Design review of a nanobody against a Rieske domain-containing protein

The target is a Rieske domain-containing protein with the sequence: MTDWIRVCATSDLLPGEFQVAFDGDTAIAVFNIDGSLYAVEDICTHDGGELAGGPIEGFEVECPRHGAKFDLRTGEALCAPAYVPIAKFPVKIENDQVWTRDDR

The starting nanobody, numbered sequentially along its chain, is: QVQLQESGGGLVQAGGSLRLSCTTSGFTSSITTVSWFRQAPGEEREFVGAIRYRTGKTYYADSVKGRFTISRDNAKNTFYLQMNSLKTEDTAVYYCAAKERSPYGYYYKKYWGQGTQVTVSS

Predicted starting complex, target first:
Amino acid sequence: MTDWIRVCATSDLLPGEFQVAFDGDTAIAVFNIDGSLYAVEDICTHDGGELAGGPIEGFEVECPRHGAKFDLRTGEALCAPAYVPIAKFPVKIENDQVWTRDDR
Amino acid sequence: QVQLQESGGGLVQAGGSLRLSCTTSGFTSSITTVSWFRQAPGEEREFVGAIRYRTGKTYYADSVKGRFTISRDNAKNTFYLQMNSLKTEDTAVYYCAAKERSPYGYYYKKYWGQGTQVTVSS
Repeated sequence: MTDWIRVCATSDLLPGEFQVAFDGDTAIAVFNIDGSLYAVEDICTHDGGELAGGPIEGFEVECPRHGAKFDLRTGEALCAPAYVPIAKFPVKIENDQVWTRDDR
Repeated sequence: QVQLQESGGGLVQAGGSLRLSCTTSGFTSSITTVSWFRQAPGEEREFVGAIRYRTGKTYYADSVKGRFTISRDNAKNTFYLQMNSLKTEDTAVYYCAAKERSPYGYYYKKYWGQGTQVTVSS
């Protein structure tokens, strides 16, 4: 069983923001969408580069390099050039901190 | 063939500094991250920090943040771990590792160096 890792204080992750933490060598981005938190692997499945930091609309994040879009709730790739979903991870708030883990 | 080799370990007094090197060969654009881990006797391997291969952005475990710095020299195919303000609890075997993504799918292959011993004496 993998241990939970601390991402940030809840006050450092406001609506519309994201934070990245590493669980081992797995990069996990945690997004705050209208007060709800979503954790996904911070890798665009098209080119292997960073995904977080691209445009966000609703629950969709767009890879900043080639425009691939992913649904933050499910990890599904929504349009070309990505076809492979991104991994989705658990996230929780405990003691005013945000926690996640690579539970794969 | 991707290969990594650590060097630069040794004995250092608490409060001192040491720079580890991770010399690499065979890296392709499919490499996503280079990471440092450490393992003390009887303990699990612990994440120390990582550098994103494409962008050079760095991330650190809380226990080393502010004291350790990852950098790279592309001309020498080498990544560095600069360790400052060393403490006895930093004593461990330090490993560098690389993560490679498959071009057709979401598969990772991990490559590890052999490790280099760092001993911090009081």

All structures and binding effects described here are computed, and none has been measured in a laboratory.

Round 1 makes the replacement Y108->E in the binder's CDR3, following which predicted binding is greatly enhanced. Y108 hydrogen-bonds to target E41, whereas E108 sets a like charge beside it, so the direct contact does not explain the gain. The benefit may come from removing the bulky ring, or from binder R101, which leaves target D47 and G48 to form a salt bridge with E41 and lie against I43. This variant becomes the reference, the best design so far, on which further replacements are made.

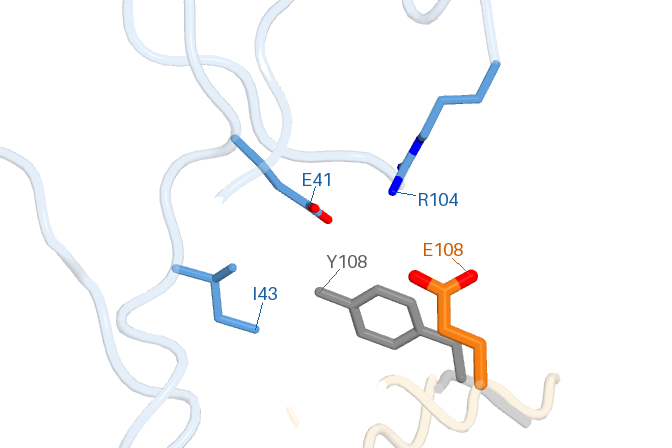
Y108->E near target E41, I43 and R104, with the old side chain in gray, the new one in orange and target residues in blue. The close-ups each come from a single predicted structure, whose polar contacts are dashed; the text goes by what most predictions agree on, which may be fewer bonds.

In round 2, the CDR2 variant Y59->R loses heavily to the reference on predicted affinity. Both side chains rest on target V20 and F22, but a flexible, charged arginine probably suits this nonpolar patch less well than an aromatic ring. Binder T33 also comes away from target F22, and binder D62 loses its salt bridge to target R6.

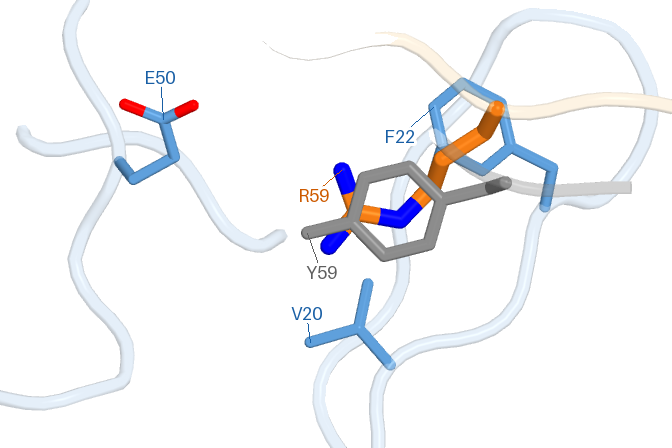
Y59->R with target V20, F22 and E50.

In round 3, R54->D, placed in CDR2 of the reference, shifts modelled binding sharply for the worse. R54 forms a salt bridge with target D47 and lies against target R65 despite their shared charge. D54 has neither contact and sits near target E50, so the likely cost is the exchange of an attraction for a repulsion on an acidic loop.

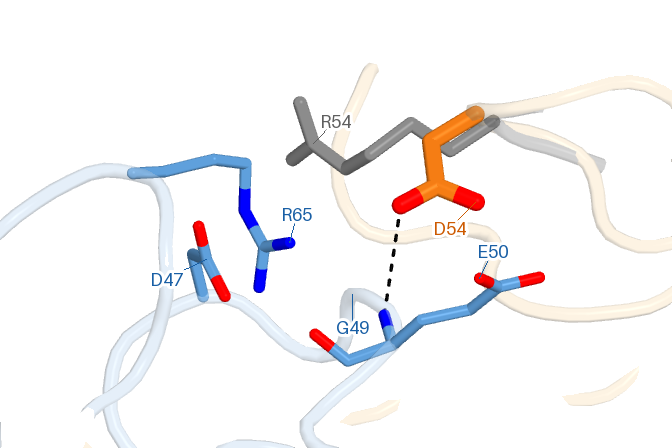
R54->D with target D47, G49, E50 and R65.

Round 4 tests the CDR3 mutant K110->H; predicted binding is essentially preserved. K110 lies against target D25 and forms a salt bridge with it, while H110 offers a hydrogen bond. That bond, together with a new salt bridge from binder K99 to target E41, may make up the difference. The reference keeps K110.

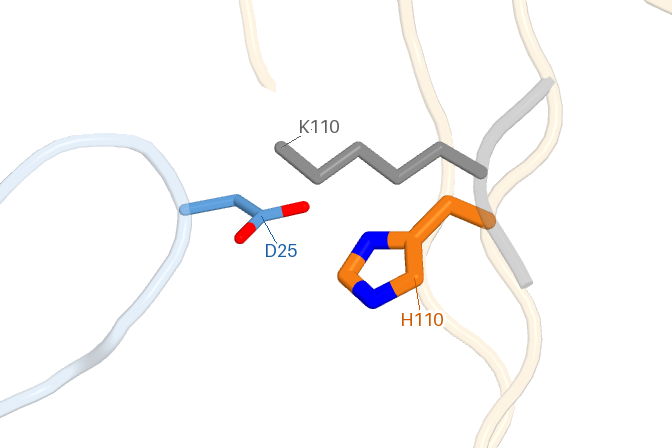
K110->H with target D25.

Following T32->L in CDR1, in round 5, computed binding is greatly reduced. T32 touches target I43, and L32 reaches both I43 and G48. The added contact does not account for the loss, though the site may prefer a small, polar side chain.

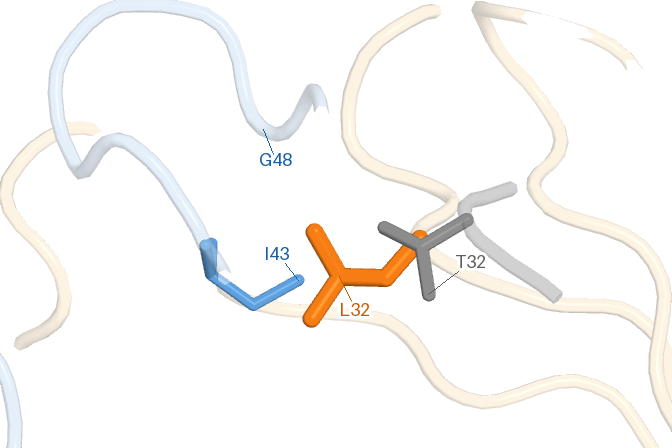
T32->L with target I43 and G48.

Against the reference, round 6's CDR3 variant K99->N loses on predicted affinity. K99 holds target D25 through a salt bridge, a backbone hydrogen bond and close packing. N99 still touches and hydrogen-bonds to D25 but has no charge to pair with it, which suggests that the positive charge matters here.

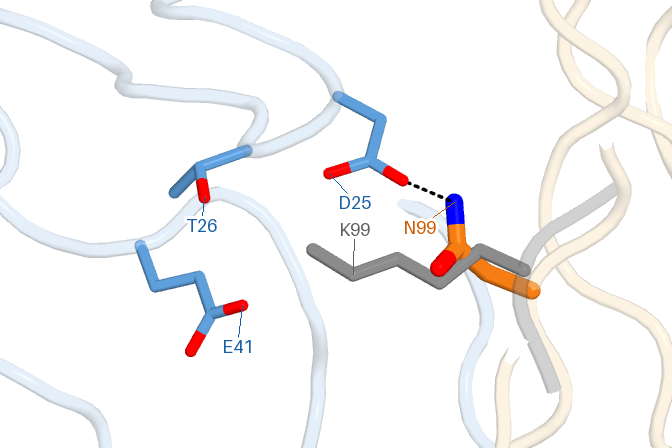
K99->N with target D25, T26 and E41.

Round 7 places R52->N in CDR2, which shifts modelled binding very unfavorably. R52 lies along target F22 and E50 and grips target D42 twice, by a salt bridge and a hydrogen bond to its backbone. The shorter N52 instead bonds to the backbone of target G48 and touches G49. Binder Y59 picks up a hydrogen bond to D42, but this apparently cannot stand in for the arginine.

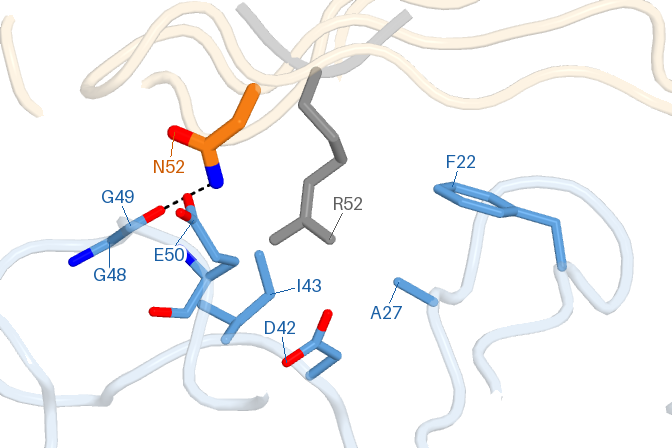
R52->N with target F22, D42, G48, G49 and E50.

Round 8 tests the CDR3 mutant R101->L; predicted binding is enhanced. R101 has a salt bridge to target E41 and touches I43, but it also lies near the positive target R104. L101 settles against the target loop at T45, D47 and G48. A compact nonpolar fit there, free of the nearby like charge, seems to be worth more than the salt bridge. The reference now carries E108 and L101.

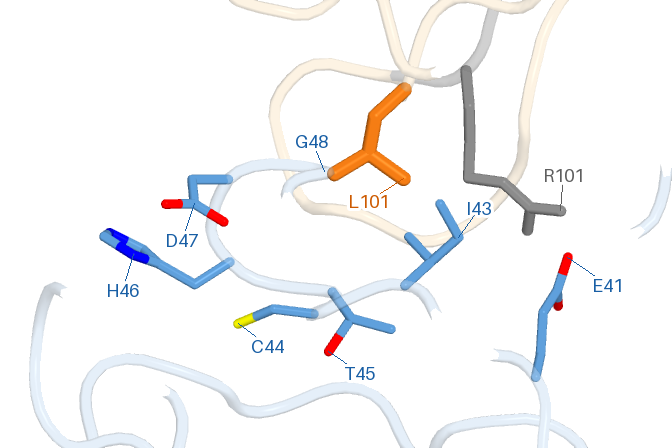
R101->L with target E41, I43, T45, D47 and G48.

Following Y59->I in round 9, expected binding is reduced. The tyrosine covers target V20 and F22, whereas isoleucine reaches only F22, and binder T33 and F47 both lose touch with that ring. Taken with round 2, this suggests that the patch needs the breadth of an aromatic side chain, and that being nonpolar is not enough.

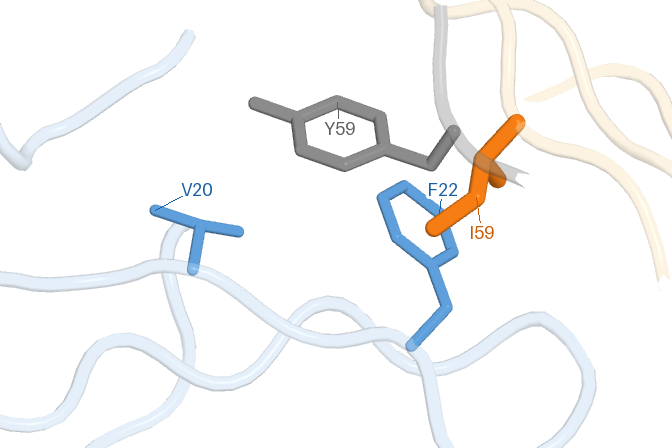
Y59->I with target V20 and F22.

In round 10, the CDR3 variant Y106->L roughly ties with the reference on predicted affinity. Both residues rest against target V84, so neither the ring nor its hydroxyl appears necessary for this nonpolar contact. Y106 stays in the reference.

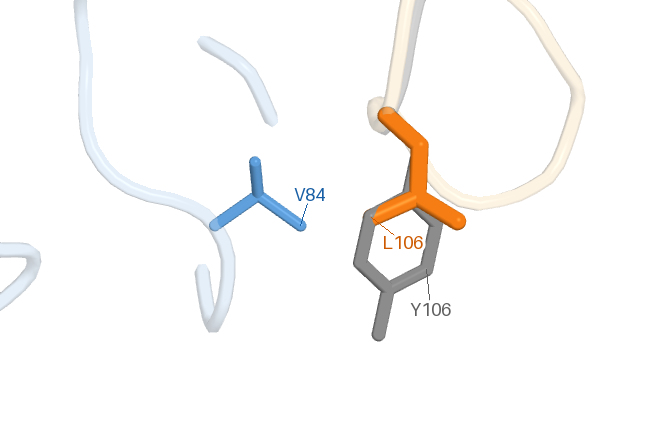
Y106->L with target V84.

T32->W, placed in the reference in round 11, shifts computed binding unfavorably. T32 now touches target I43 and G48, and W32 adds F22 and A27. Meanwhile binder T33 loses target F22, and binder L101 moves from target D47 to I43, so the indole may gain its contacts at its neighbors' expense. Size alone is not the explanation, since the smaller leucine costs more in round 5.

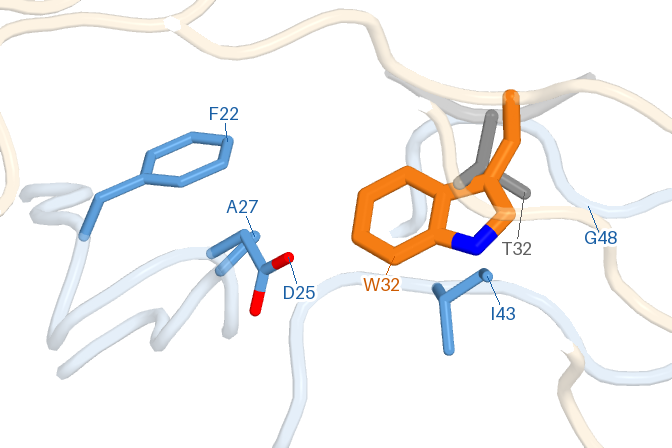
T32->W with target F22, A27, I43 and G48.

Round 12 tests the mutant R52->Y; predicted binding is diminished. Y52 hydrogen-bonds to both the backbone and side chain of target D42 and lies against I43, G49 and E50, but it lacks the arginine's salt bridge and its contact with F22. Binder L101 also draws away from target D47 and G48. Keeping hold of D42 may be why tyrosine costs less than asparagine.

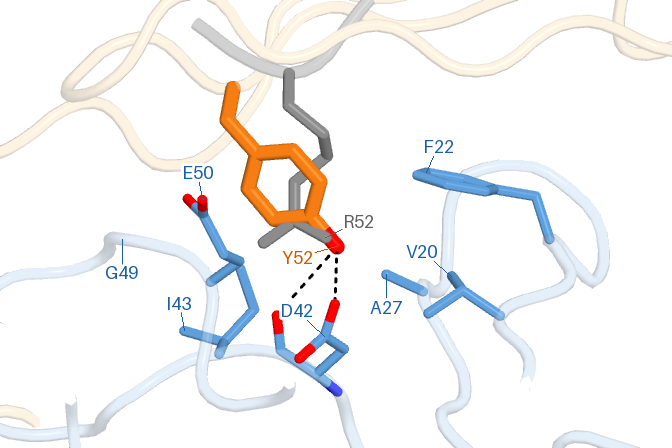
R52->Y with target F22, D42, I43, G49 and E50.

Following Y106->A in round 13, modelled binding is about unaltered. The alanine only grazes target V84, on which the tyrosine rests. Together with the leucine result, this implies that the contact contributes little. The reference is unchanged.

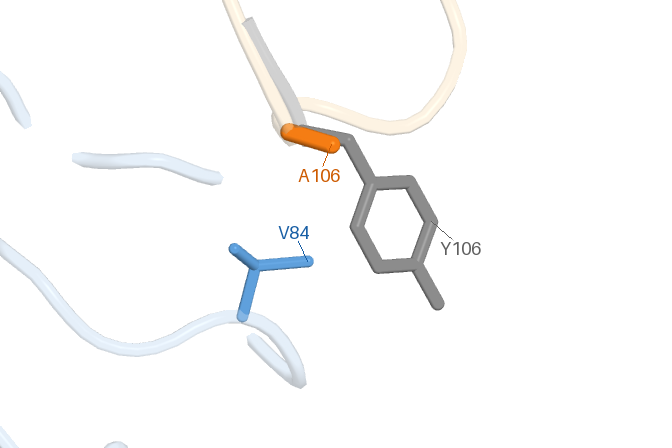
Y106->A with target V84.

Against the reference, the R52->D variant of round 14 loses on predicted affinity by a wide margin. Its placement on the target cannot be modelled reliably, so there are no new contacts to describe. A plausible reading is that aspartate gives up the salt bridge to target D42 and brings a negative charge toward both D42 and E50.

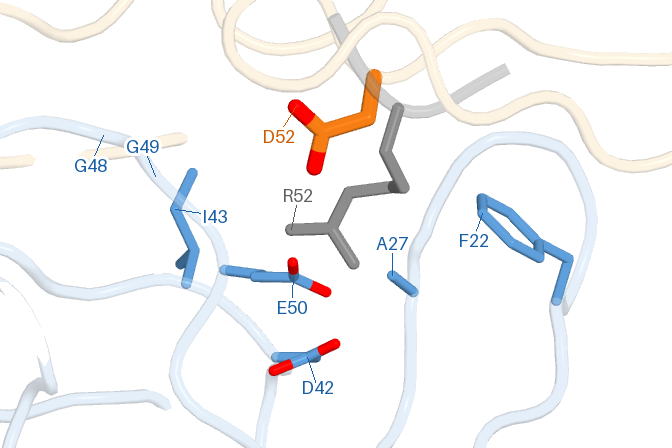
R52->D with target F22, D42 and E50.

In round 15, R52->K shifts the reference's expected binding unfavorably. Lysine keeps the salt bridge and backbone hydrogen bond to target D42, along with the contact with E50, but no longer touches F22. Charge therefore seems to be only part of the arginine's role, and its flat guanidinium group may fit better beside the aromatic ring.

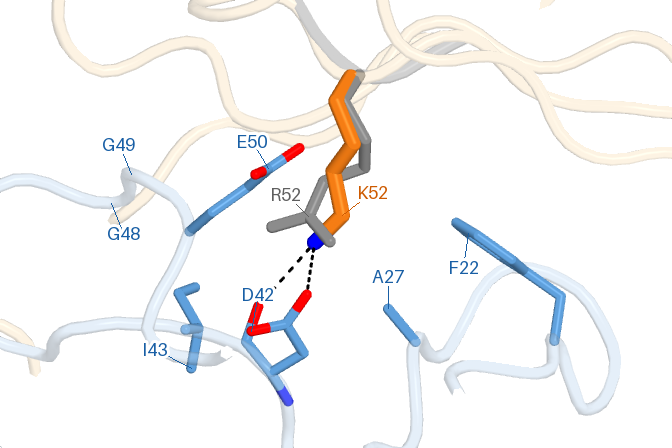
R52->K with target F22, D42 and E50.

Round 16 tests the mutant E108->L; predicted binding is enhanced. E108 sits near the like charge of target E41, while L108 makes only glancing contact with E41 and I43. The gain probably reflects relief of repulsion more than new packing, so glutamate can improve on tyrosine and still be an imperfect match. The reference now carries L101 and L108.

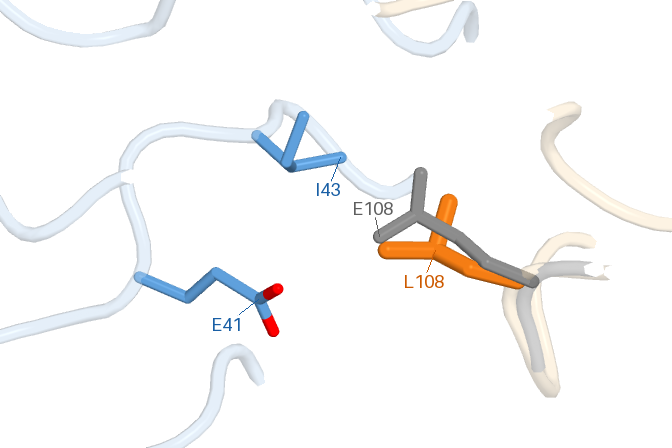
E108->L with target E41 and I43.

Following L101->R in round 17, which restores the starting residue, computed binding is greatly reduced. L101 lies against target T45, D47 and G48. R101 keeps the latter two and trades T45 for H46, where it bonds to the backbone. The result agrees with round 8, and the gap may be wider because here the arginine has no salt bridge to target E41.

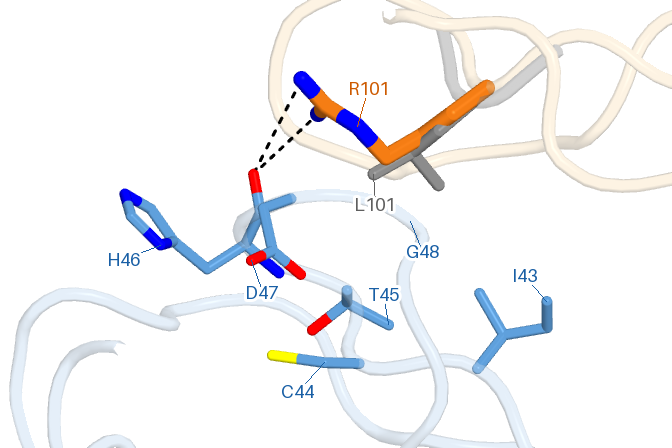
L101->R with target T45, H46, D47 and G48.

In round 18, the R52->L variant falls far behind the reference on predicted affinity. Leucine retains the contacts with target F22 and E50 but can make neither polar bond to D42, and binder T33 slips off F22. Across this position, the replacements that still bond to D42, tyrosine and lysine, cost the least, which points to D42 as the main anchor.

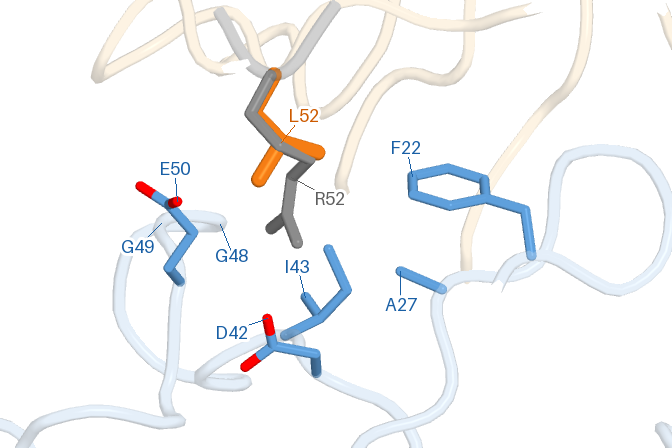
R52->L with target F22, D42 and E50.

Round 19 places T55->E in CDR2, which shifts modelled binding unfavorably. T55 touches target E50 and hydrogen-bonds to it. E55 stays in contact and bonds to the E50 backbone, but brings two carboxylates together. That repulsion probably outweighs a new salt bridge from binder K57 to the same glutamate.

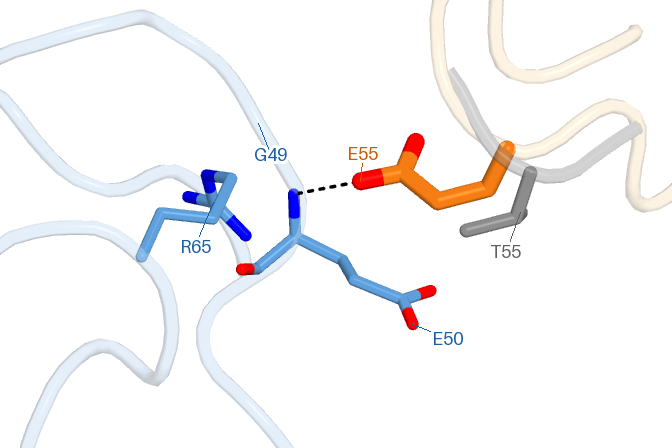
T55->E with target G49, E50 and R65.

The best design overall is the reference from round 16, which differs from the start by R101->L + Y108->L. It is predicted to bind far better than the start, and its interface is modelled with confidence.

Its sequence is: QVQLQESGGGLVQAGGSLRLSCTTSGFTSSITTVSWFRQAPGEEREFVGAIRYRTGKTYYADSVKGRFTISRDNAKNTFYLQMNSLKTEDTAVYYCAAKELSPYGYYLKKYWGQGTQVTVSS

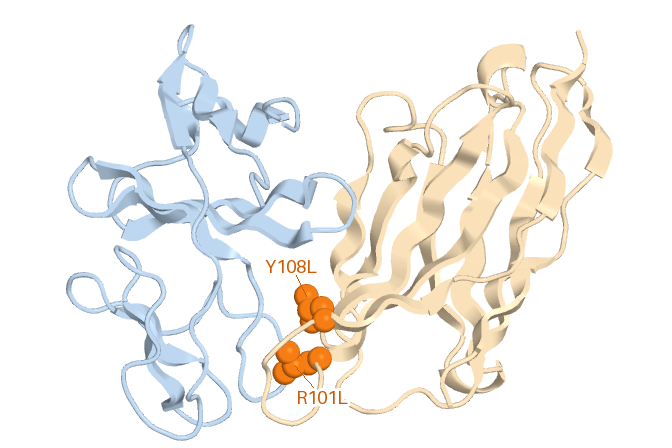
The whole final complex, with the target in pale blue, the binder in pale orange and the side chains changed by R101->L + Y108->L as orange spheres.

The predictions favor a binder that meets this target's acidic loops with well-placed positive charges: R52 on target D42, R54 on target D47 and K99 on target D25. Arginine outranks every alternative tried at binder position 52, apparently because it bonds to D42 while also lying against target F22. Beside target E50, the neutral hydrogen-bonding T55 is preferred to an acid.

The predictions also favor an aromatic ring at binder position 59 over target V20 and F22, with binder T33, F47 and A50 gathered around F22. In CDR3, leucine is preferred at 101, against target T45, D47 and G48, and at 108, near target E41, so an acidic surface does not call for positive charge everywhere. Binder position 106 tolerates smaller nonpolar residues, and 110 tolerates histidine. The choices expected to weaken binding are acidic side chains at binder positions 52, 54, 55 and 108, tyrosine at 108, arginine at 59 or 101, loss of the charge at 99, and larger nonpolar residues at 32, even when they add contacts.